# Editing an antibody Fv against an archaeal HypC family chaperone

The target is an archaeal hydrogenase formation chaperone of the HypC/HybG/HupF family: MCLAIPGKIIEIKGSTAVIDYGFEKREANASLIDDLKVGDFVIVNAGFVMDKVPEEQALKSLEAWKNAGKNG

The starting binder is an antibody Fv: VH: QVQLVQSGAEVKKPGASVKVSCKGSGYLSDEDTMHWVRQAPGQRLEWIGEIFLIFGVAKYNQKFKGRVTLTVDISASTAYMELSSLRSEDTAVYYCARLPQGYLNAGKPPIWGQGTLVTVSS VL: DVVMTQSPLSLPVTPGEPASISCRSSQSLYTEYLGNSLNWYLQKPGQSPQLLIYGGSNRASGVPDRFSGSGSGTDFTLKISRVEAEDVGVYYCMQDKYFPFTFGQGTKVEIK

Backbone model:
């Protein structure tokens, strides 16, 4: 079972968003969610932005992900 | 090789609606975005909106707020634009197009339909 | 809406000579990771628009190398190094960063 990793929108061009996970950046299609802005935290699945995540929850999830990878 | 073929010219009265079809010949991917653009005589091109085909989700130019509806029939490889409450200012050639946008359409050749003249006269 | 302003609006040229078209946007079209959000189209008489340049400077497939795009932010230029008879038509710049996508007024290129 894999938990979804939230990422931060750092750039938007039309319906294309750049998502920053800290360790890498990826493009995603942003057509499904209205009113996305730079700075929003989102869940991406199969190249599509699927949902917004509140910032506090996203930061906790990213911290947990970083801690889980420290020994590997 | 790959084409977008649009429905034929239409003449309408003010207050009527028009629905323009745009059929893709064997290339219309679920992951494509179809755009609609118009050009009134002697005027610049004007973006109407886009529809993301796999989910049927559209985004619109607010200028057309409430008057335009974009839809898609994936099984028929056909996108539709319906414009209601027509005015004489809506007289234009209407195009469907796959435009270069984002990662999904990067590297694919852009494709424009041949255009559909819609004339609105009283 | 982002306003796109082209200059000149009419451009008579002699075949074999260079041509240059300017496009200015009311907001920056720079994107750090996705390139400049500026495209150039040619609409030949009686035809649908055809893409020449995307991302500010990238030639579309099949476009001759006499066409080049440059610029960044709010100021962009399309250059034709040697105009040919087939290059006549109306050239439009178009921004695709902000909804609604918007086009310039067009520059009519014609042989003098």
């Amino acid at each position: 079972m894999c938990l979804a990793i939230p990422g931060k929108i750092i750039e938007i061009k039309g319906s294309t968003a750049v998502i920053d996970y800290g360790f890498e950046k990826r493009e995603a299609n942003a057509s499904l969610i209205d009113d996305l802005k730079v700075g929003d935290f989102v869940i991406v699945n199969a190249g599509f932005v699927m949902d917004k995540v509140p910032e506090e929850q996203a930061l906790k999830s990213l911290e947990a992900w970083k801690n889980a990878g420290k020994n590997g | 090789q790959v084409q977008l073929v649009q429905s034929g010219a239409e003449v309408k009265k003010p207050g009527a609606s028009v629905k323009v079809s745009c059929k893709g010949s064997g290339y219309l991917s679920d992951e494509d975005t179809m755009h609609w653009v118009r050009q009134a005589p002697g005027q610049r091109l004007e973006w109407i909106g886009e529809i993301f085909l796999i989910f049927g989700v559209a985004k619109y130019n607010q200028k057309f707020k409430g008057r335009v509806t974009l839809t898609v029939d994936i099984s028929a490889s056909t996108a539709y634009m319906e414009l209601s409450s027509l005015r004489s200012e809506d007289t234009a050639v209407y195009y469907c197009a796959r435009l270069p946008q984002g990662y999904l359409n990067a590297g694919k050749p852009p494709i424009w339909g041949q255009g559909t003249l819609v004339t609105v006269s009283s | 809406d982002v306003v796109m302003t082209q200059s000149p609006l009419s451009l008579p040229v002699t075949p074999g000579e260079p041509a240059s078209i300017s496009c200015r946007s009311s907001q920056s079209l720079y994107t750090e990771y996705l390139g400049n959000s500026l495209n150039w189209y040619l609409q030949k008489p009686g035809q649908s628009p055809q893409l020449l340049i995307y991302g500010g400077s990238n030639r579309a497939s099949g476009v001759p190398d006499r066409f080049s795009g440059s610029g960044s932010g709010t100021d962009f230029t399309l250059k034709i190094s040697r105009v040919e008879a087939e290059d006549v038509g109306v050239y439009y710049c178009m921004q695709d960063k902000y909804f609604p996508f918007t086009f310039g007024q067009g520059t009519k290129v014609e042989i003098k």

The site spans target strand residues Glu11, Ile12, Lys13, Thr16, Val18, Lys25, Glu27, Asn29 and Phe48, and loop residues Gly14, Ser15, Ser31, Leu32 and Asp34. The antibody's CDR-L1 lies over Glu11, Lys13 and Val18, CDR-L3 covers Gly14, and CDR-H2 reaches from Ser15 to Leu32 and Phe48.

Heavy and light chain residues carry the prefixes H: and L:, while target residues have none. Numbering runs sequentially along each chain. Each round edits the best design so far, called the reference, and only an improvement replaces it. All structures and binding effects here come from computation, not from measurement.

## Round 1: L:L34F

The binder bearing L:L34F is predicted to outperform the starting design and becomes the reference. In CDR-L1, L:Leu34 rests against Lys13, Thr16, Val18 and Glu27, with a backbone hydrogen bond to Glu11. Phenylalanine gives up that bond and the Glu27 contact but lies against Glu11.

Nearby, L:Thr31 gains a hydrogen bond to Glu11, L:Ser37 gains one to Lys13, and L:Tyr33 shifts its packing toward Glu27. The benefit may come from how the whole loop settles, more than from the ring itself.

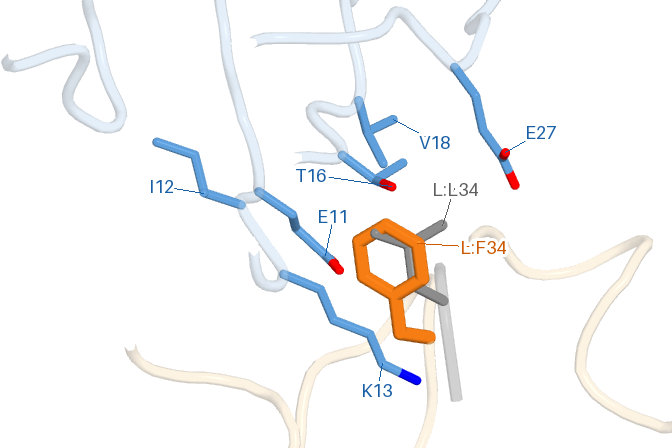
L:L34F, with the old side chain in gray, the new one in orange, and target residues including Glu11, Lys13 and Val18 in blue. Throughout, dashed lines are the polar contacts of just the one model drawn; only those that persist from model to model count as bonds in the text.

## Round 2: L:F99T

L:F99T is computed to be unfavorable for binding and is dropped. L:Phe99 in CDR-L3 covers Gly14 and Ser15, whereas threonine only grazes Gly14. Glycine has no side chain, so a partner must reach its backbone, and the short, branched threonine probably cannot cover it.

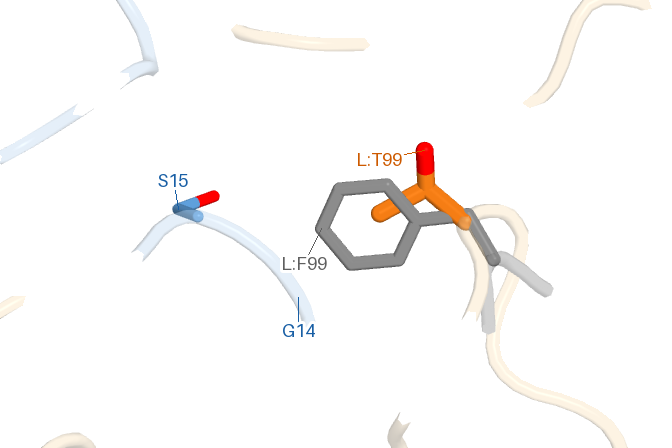
L:F99T beside target Gly14 and Ser15.

## Round 3: H:Q101T and L:F34W

With H:Q101T and L:F34W, predicted binding is on par with the reference, so neither is kept. Tryptophan extends the footprint of position L:34 to Ile12, Ala17 and Glu27, while L:Thr31 loses its hold on Glu11. In CDR-H3, threonine gives up the faint contact of H:Gln101 with Thr16, and the backbone bond of H:Tyr103 moves from Glu27 to Thr16. Gains and losses may cancel, though the two edits cannot be judged separately.

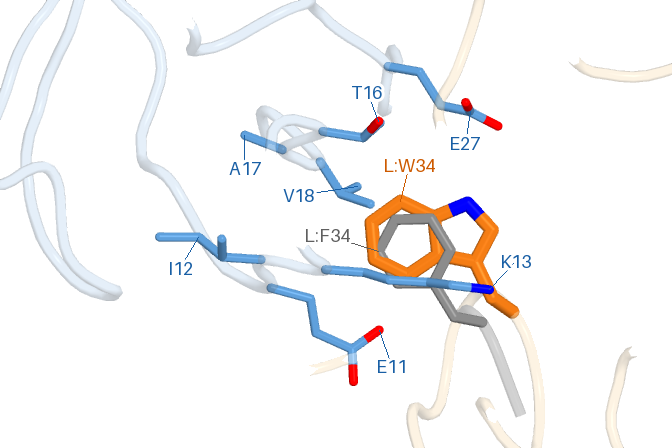
L:F34W among target Glu11, Ile12, Lys13, Ala17, Val18 and Glu27.

## Round 4: H:F52V

For H:F52V, modelled binding shows parity with the reference, which stays. H:Phe52 in CDR-H2 touches Asn29, Ser31 and Phe48, while valine reaches only Phe48. The salt bridge from H:Lys59 to Asp34 also disappears. This suggests that hydrophobic contact with Phe48 is enough at this position.

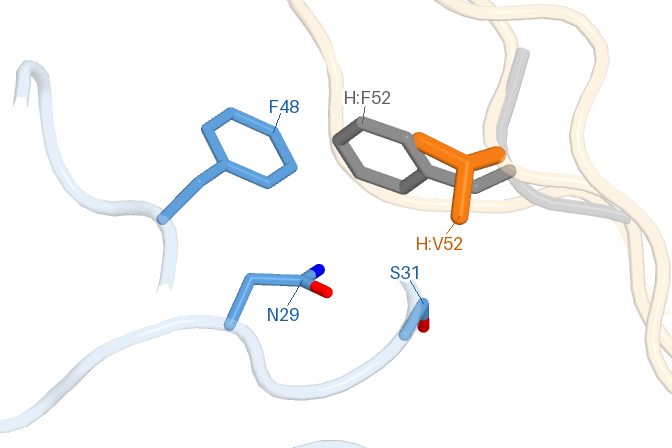
H:F52V with target Asn29, Ser31 and Phe48.

## Round 5: L:F99H

Carrying L:F99H, the modelled complex appears as stable as the reference, and the edit is not adopted. Histidine loses the phenylalanine's contact with Ser15 but stays against Gly14. Set beside the threonine result, this points to coverage of Gly14 as the useful job of this side chain.

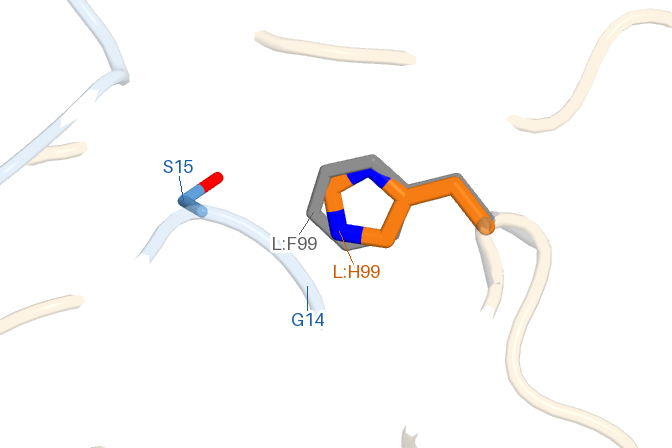
L:F99H next to target Gly14 and Ser15.

## Round 6: L:S37E

L:S37E seems to diminish predicted affinity sharply and is discarded. L:Ser37 in CDR-L1 touches Lys13 and hydrogen bonds to it. Glutamate might look like a natural partner for lysine, but the variant cannot be placed reliably on the target, so its contacts are unknown. Lys13 already pairs with L:Asp96, and a longer, acidic neighbor may crowd or repel that partner.

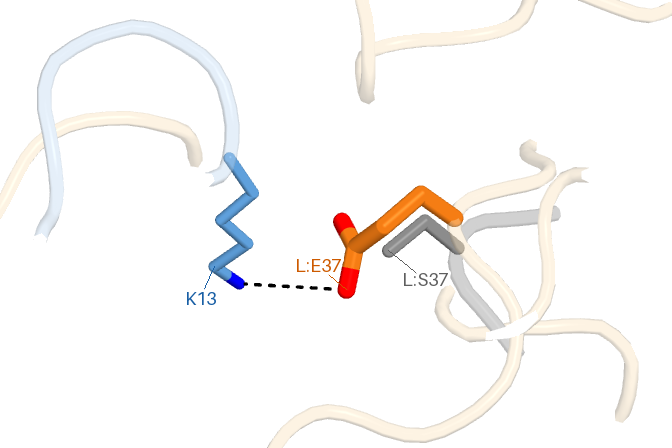
L:S37E and target Lys13.

## Round 7: L:T31N

The binder bearing L:T31N is predicted to fall far below the reference, so threonine stays. Like threonine, asparagine touches Glu11 and hydrogen bonds to it. The difference lies next door in CDR-L1, where the backbones of L:Glu32 and L:Tyr33 lose their bonds to Glu11. The longer amide plausibly disturbs the loop's fit around the carboxylate: a side chain can keep its own contacts while costing its neighbors theirs.

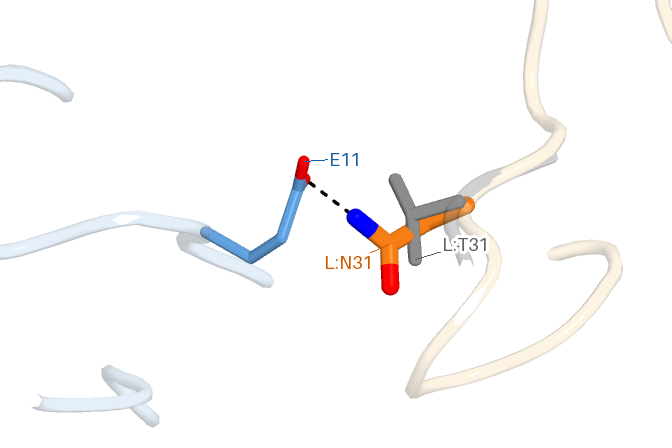
L:T31N beside target Glu11.

## Round 8: L:T31S and L:E32D

Together, L:T31S and L:E32D are computed to be neutral for binding and are not carried forward. Serine loses the threonine's packing against Glu11 but keeps the hydrogen bond. Aspartate preserves the backbone bond to Glu11, although it brings a like charge close. Unlike the asparagine variant, this pair leaves the loop's backbone bonds intact, suggesting that a small hydroxyl suits position L:31.

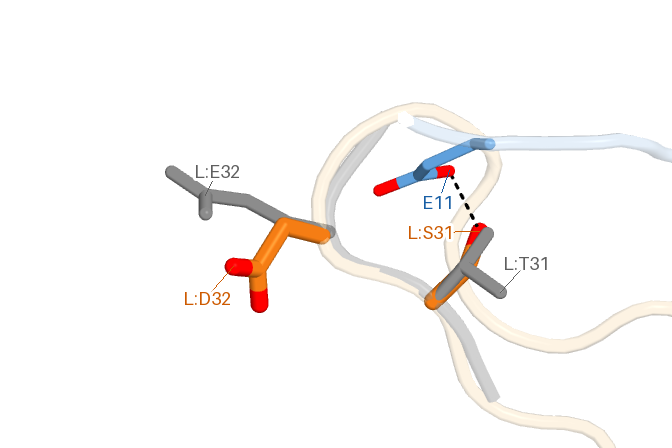
L:T31S and L:E32D around target Glu11.

## Round 9: L:K97Y

With L:K97Y, binding is expected to be tighter, and this variant becomes the reference. L:Lys97 in CDR-L3 offers only a hydrogen bond between its backbone and that of Gly14. Tyrosine keeps it, lies along Ile12 and Lys13, and hydrogen bonds to Glu11.

Putting this side chain to work apparently outweighs the losses, which include the L:Glu32 backbone bond to Glu11 and the L:Phe34 contact with Thr16. Across the site, H:Val57 shifts from Leu32 to Ser31.

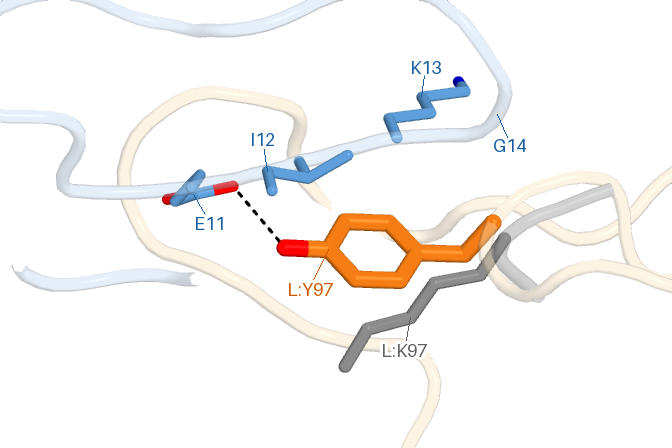
L:K97Y with target Glu11, Ile12, Lys13 and Gly14.

## Round 10: H:Y103K

For H:Y103K, modelled binding shows a gain over the reference, and the edit is kept. In the current reference, H:Tyr103 of CDR-H3 only brushes Thr16 and Glu27. Lysine hydrogen bonds to Glu27 through its backbone. Its positive charge may suit that acidic neighbor, but no salt bridge appears, so better seating of the loop is at least as plausible.

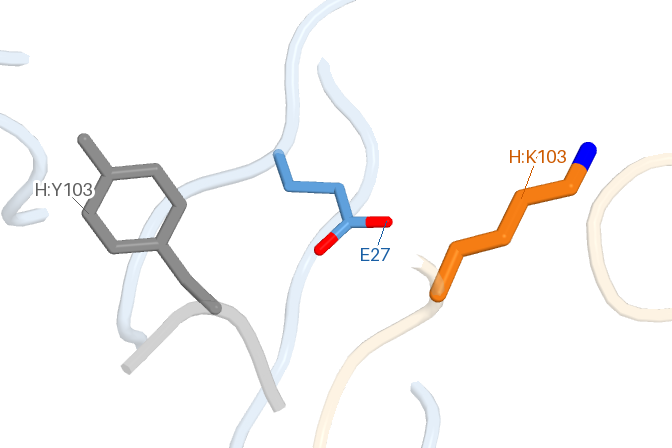
H:Y103K near target Glu27, with the old binder laid onto the new pose.

## Round 11: L:E32R and L:S37D

Carrying L:E32R and L:S37D, the modelled complex appears far less stable than the reference, and both edits are dropped. Beforehand, L:Glu32 hardly reaches Glu11 and L:Ser37 hydrogen bonds to Lys13. Afterward, there is no trustworthy arrangement to inspect. An acid at L:37 again accompanies a large loss, which makes aspartate the suspect, but arginine may also contribute.

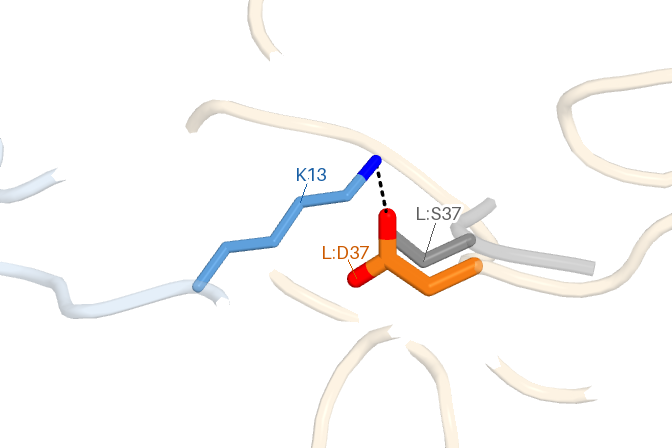
L:S37D and target Lys13.

## Round 12: L:Y33K

L:Y33K seems to lower predicted affinity, so the reference stands. L:Tyr33 in CDR-L1 rests against Val18 and Glu27, hydrogen bonds to Glu27, and holds Glu11 through its backbone. Lysine keeps the packing and forms a salt bridge with Glu27, but the Glu11 bond goes, as does the H:Lys103 backbone bond to Glu27. The new charge pair apparently does not repay those losses.

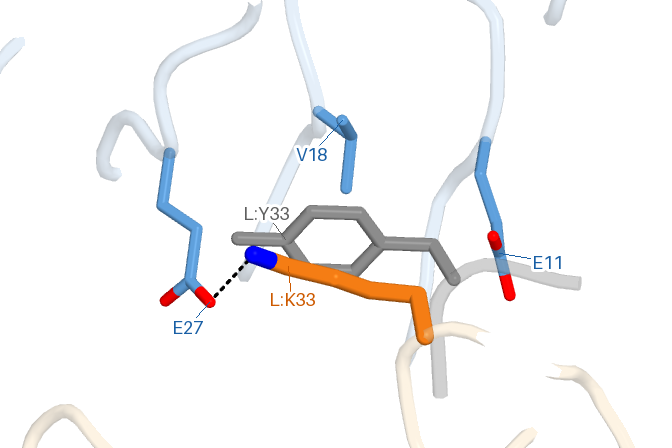
L:Y33K among target Glu11, Val18 and Glu27.

## Round 13: H:V57A

The binder bearing H:V57A is predicted to perform like the reference, and valine stays. Both side chains touch Ser31 from CDR-H2, and no other contacts change. The extra methyl groups of valine seem to add little here.

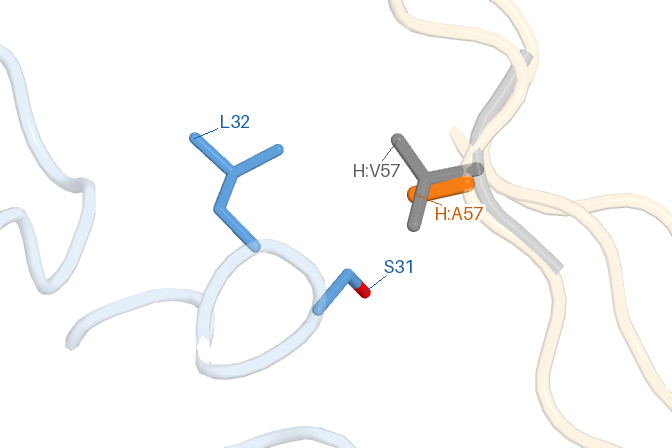
H:V57A beside target Ser31 and Leu32.

## Round 14: H:Q101D

H:Q101D is computed to be unfavorable for binding and is set aside. H:Gln101 skims Ser15 and Thr16, while aspartate makes no lasting contact. H:Lys103 also loses its backbone bond to Glu27, and H:Phe52 leaves Ser31. The added charge may unsettle CDR-H3, which would explain how a residue with so little direct contact can matter.

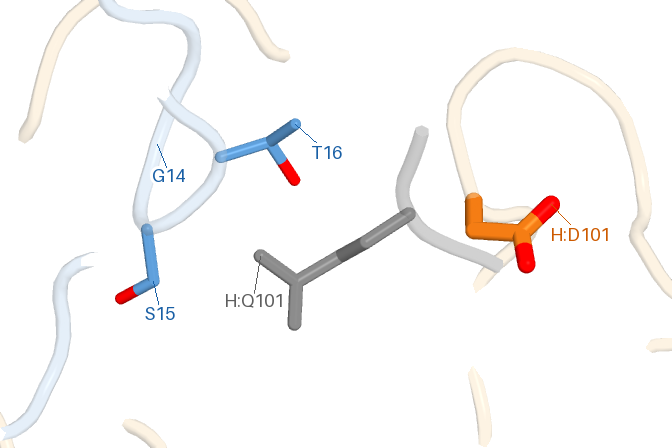
H:Q101D with target Gly14, Ser15 and Thr16.

## Round 15: L:F34Y

With L:F34Y, binding is expected to match the reference, which is retained. Tyrosine keeps the contacts with Lys13 and Val18, leaves Glu11, and hydrogen bonds to Glu27. L:Glu32 regains its backbone bond to Glu11, but L:Tyr33 loses its bond to Glu27. In effect Glu27 swaps partners, which may be why the added hydroxyl brings no gain.

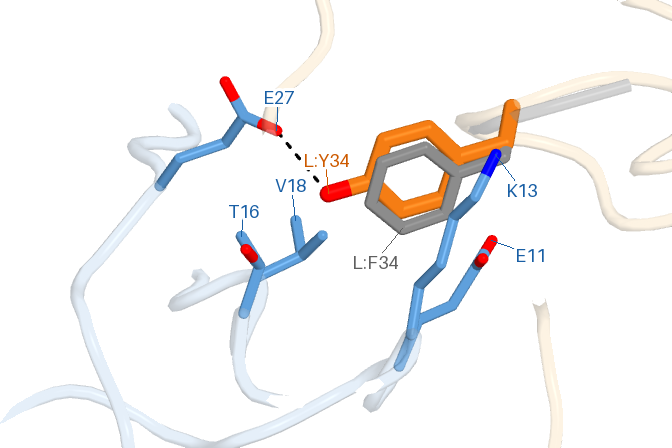
L:F34Y among target Glu11, Lys13, Val18 and Glu27.

## Round 16: H:F52L and L:F34N

For H:F52L with L:F34N, modelled binding shows a gain, and both edits enter the reference. Leucine, like valine earlier, keeps Phe48 and releases Asn29 and Ser31. Asparagine gives up Val18, stays against Lys13, and replaces ring contact with a hydrogen bond to Glu11.

Elsewhere, L:Glu32 recovers its backbone bond to Glu11, and H:Leu104 settles against Glu27 with a backbone bond of its own. Smaller side chains may let the loops fit better around both glutamates, but neither edit is tested alone, so the credit belongs to the pair.

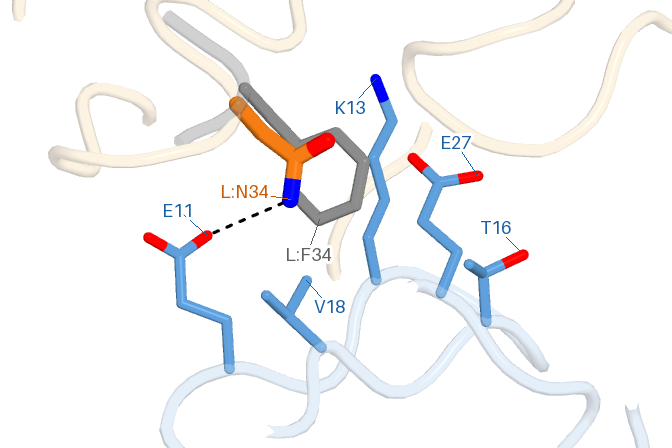
L:F34N with target Glu11, Lys13, Thr16, Val18 and Glu27.

## Round 17: H:E50L and H:Q101T

Carrying H:E50L and H:Q101T, the modelled complex appears far less stable than the reference, and the pair is rejected. In the reference, H:Glu50 of CDR-H2 hydrogen bonds to Ser15, while H:Gln101 lightly touches Ser15 and Thr16. The variant's placement is too uncertain to read contacts from. A leucine side chain cannot make the Ser15 bond, and H:Q101T is tolerated in the round 3 pairing, so H:E50L is the likelier, though unproven, cause.

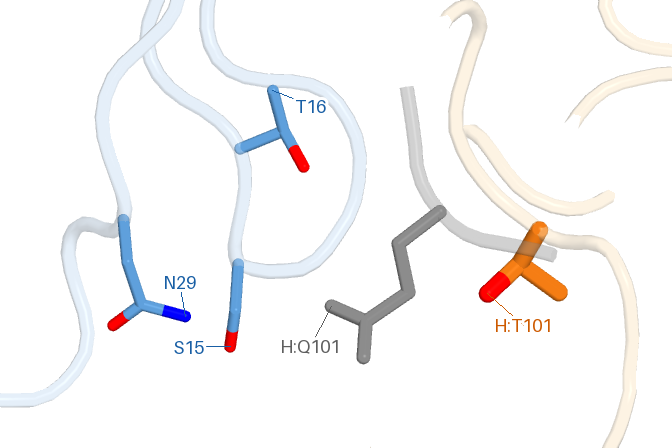
H:Q101T near target Ser15, Thr16 and Asn29, with the variant laid onto the earlier design's pose.

## Round 18: L:F99L

L:F99L seems to leave predicted affinity intact and is not adopted. Leucine covers Gly14 without reaching Ser15, as histidine does, so sufficient bulk appears to matter more than aromaticity. The salt bridge from H:Lys59 to Asp34 again disappears at no evident cost.

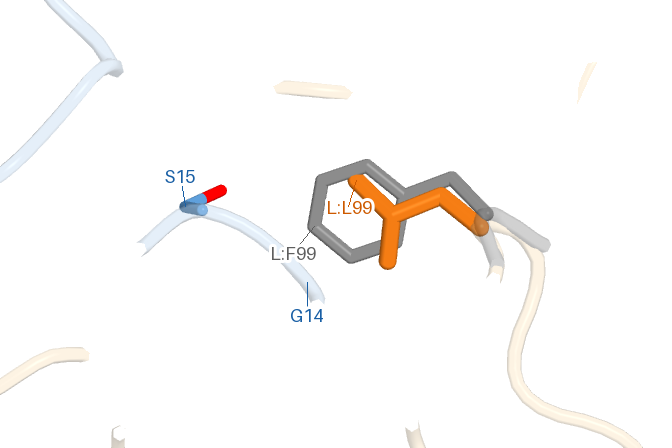
L:F99L beside target Gly14 and Ser15.

## The resulting design

The best design overall carries H:F52L, H:Y103K, L:L34N and L:K97Y: VH: QVQLVQSGAEVKKPGASVKVSCKGSGYLSDEDTMHWVRQAPGQRLEWIGEILLIFGVAKYNQKFKGRVTLTVDISASTAYMELSSLRSEDTAVYYCARLPQGKLNAGKPPIWGQGTLVTVSS VL: DVVMTQSPLSLPVTPGEPASISCRSSQSLYTEYNGNSLNWYLQKPGQSPQLLIYGGSNRASGVPDRFSGSGSGTDFTLKISRVEAEDVGVYYCMQDYYFPFTFGQGTKVEIK

It is predicted to bind far better than the starting design, and its interface is modelled with confidence.

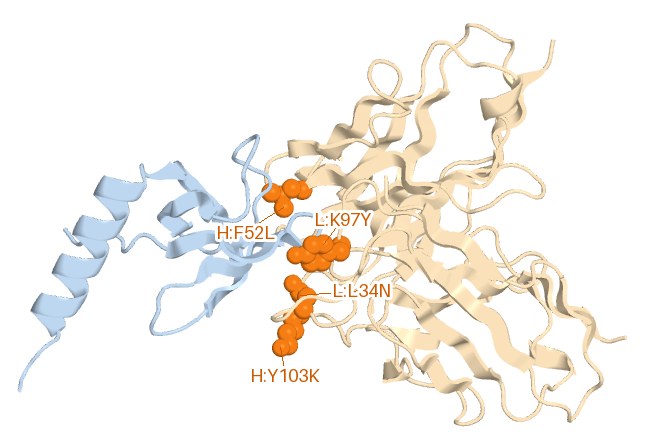
The whole final complex, with the target in pale blue, the binder in pale orange, and side chains that differ from the start as orange spheres.

## What this target wants from a binder

The predictions favor hydrogen bonds around target Glu11, Lys13 and Glu27, often made by the binder's backbone. Glu11 is well served by a small hydroxyl at L:31, an undisturbed CDR-L1 backbone, and tyrosine at L:97, which also covers Ile12 and Lys13. Lys13 pairs with L:Asp96 and the small, neutral L:Ser37. Glu27 meets L:Tyr33 and the backbones of H:Lys103 and H:Leu104. Position L:34 accepts aromatic rings, but the best predicted combination has asparagine there together with leucine at H:52.

At the Gly14 loop, the models favor a side chain at L:99 large enough to cover the glycine, such as phenylalanine, histidine or leucine, and probably H:Glu50 as the partner of Ser15. The rest of CDR-H2 looks more forgiving where tested: a modest hydrophobic residue at H:52 reaches Phe48, alanine suffices at H:57, and the Asp34 salt bridge appears dispensable.

The predictions argue against acids at L:37 or H:101, asparagine at L:31, threonine at L:99 and lysine at L:33. On this surface, an inviting opposite charge is a poor reason to disturb hydrogen bonds that are already well placed.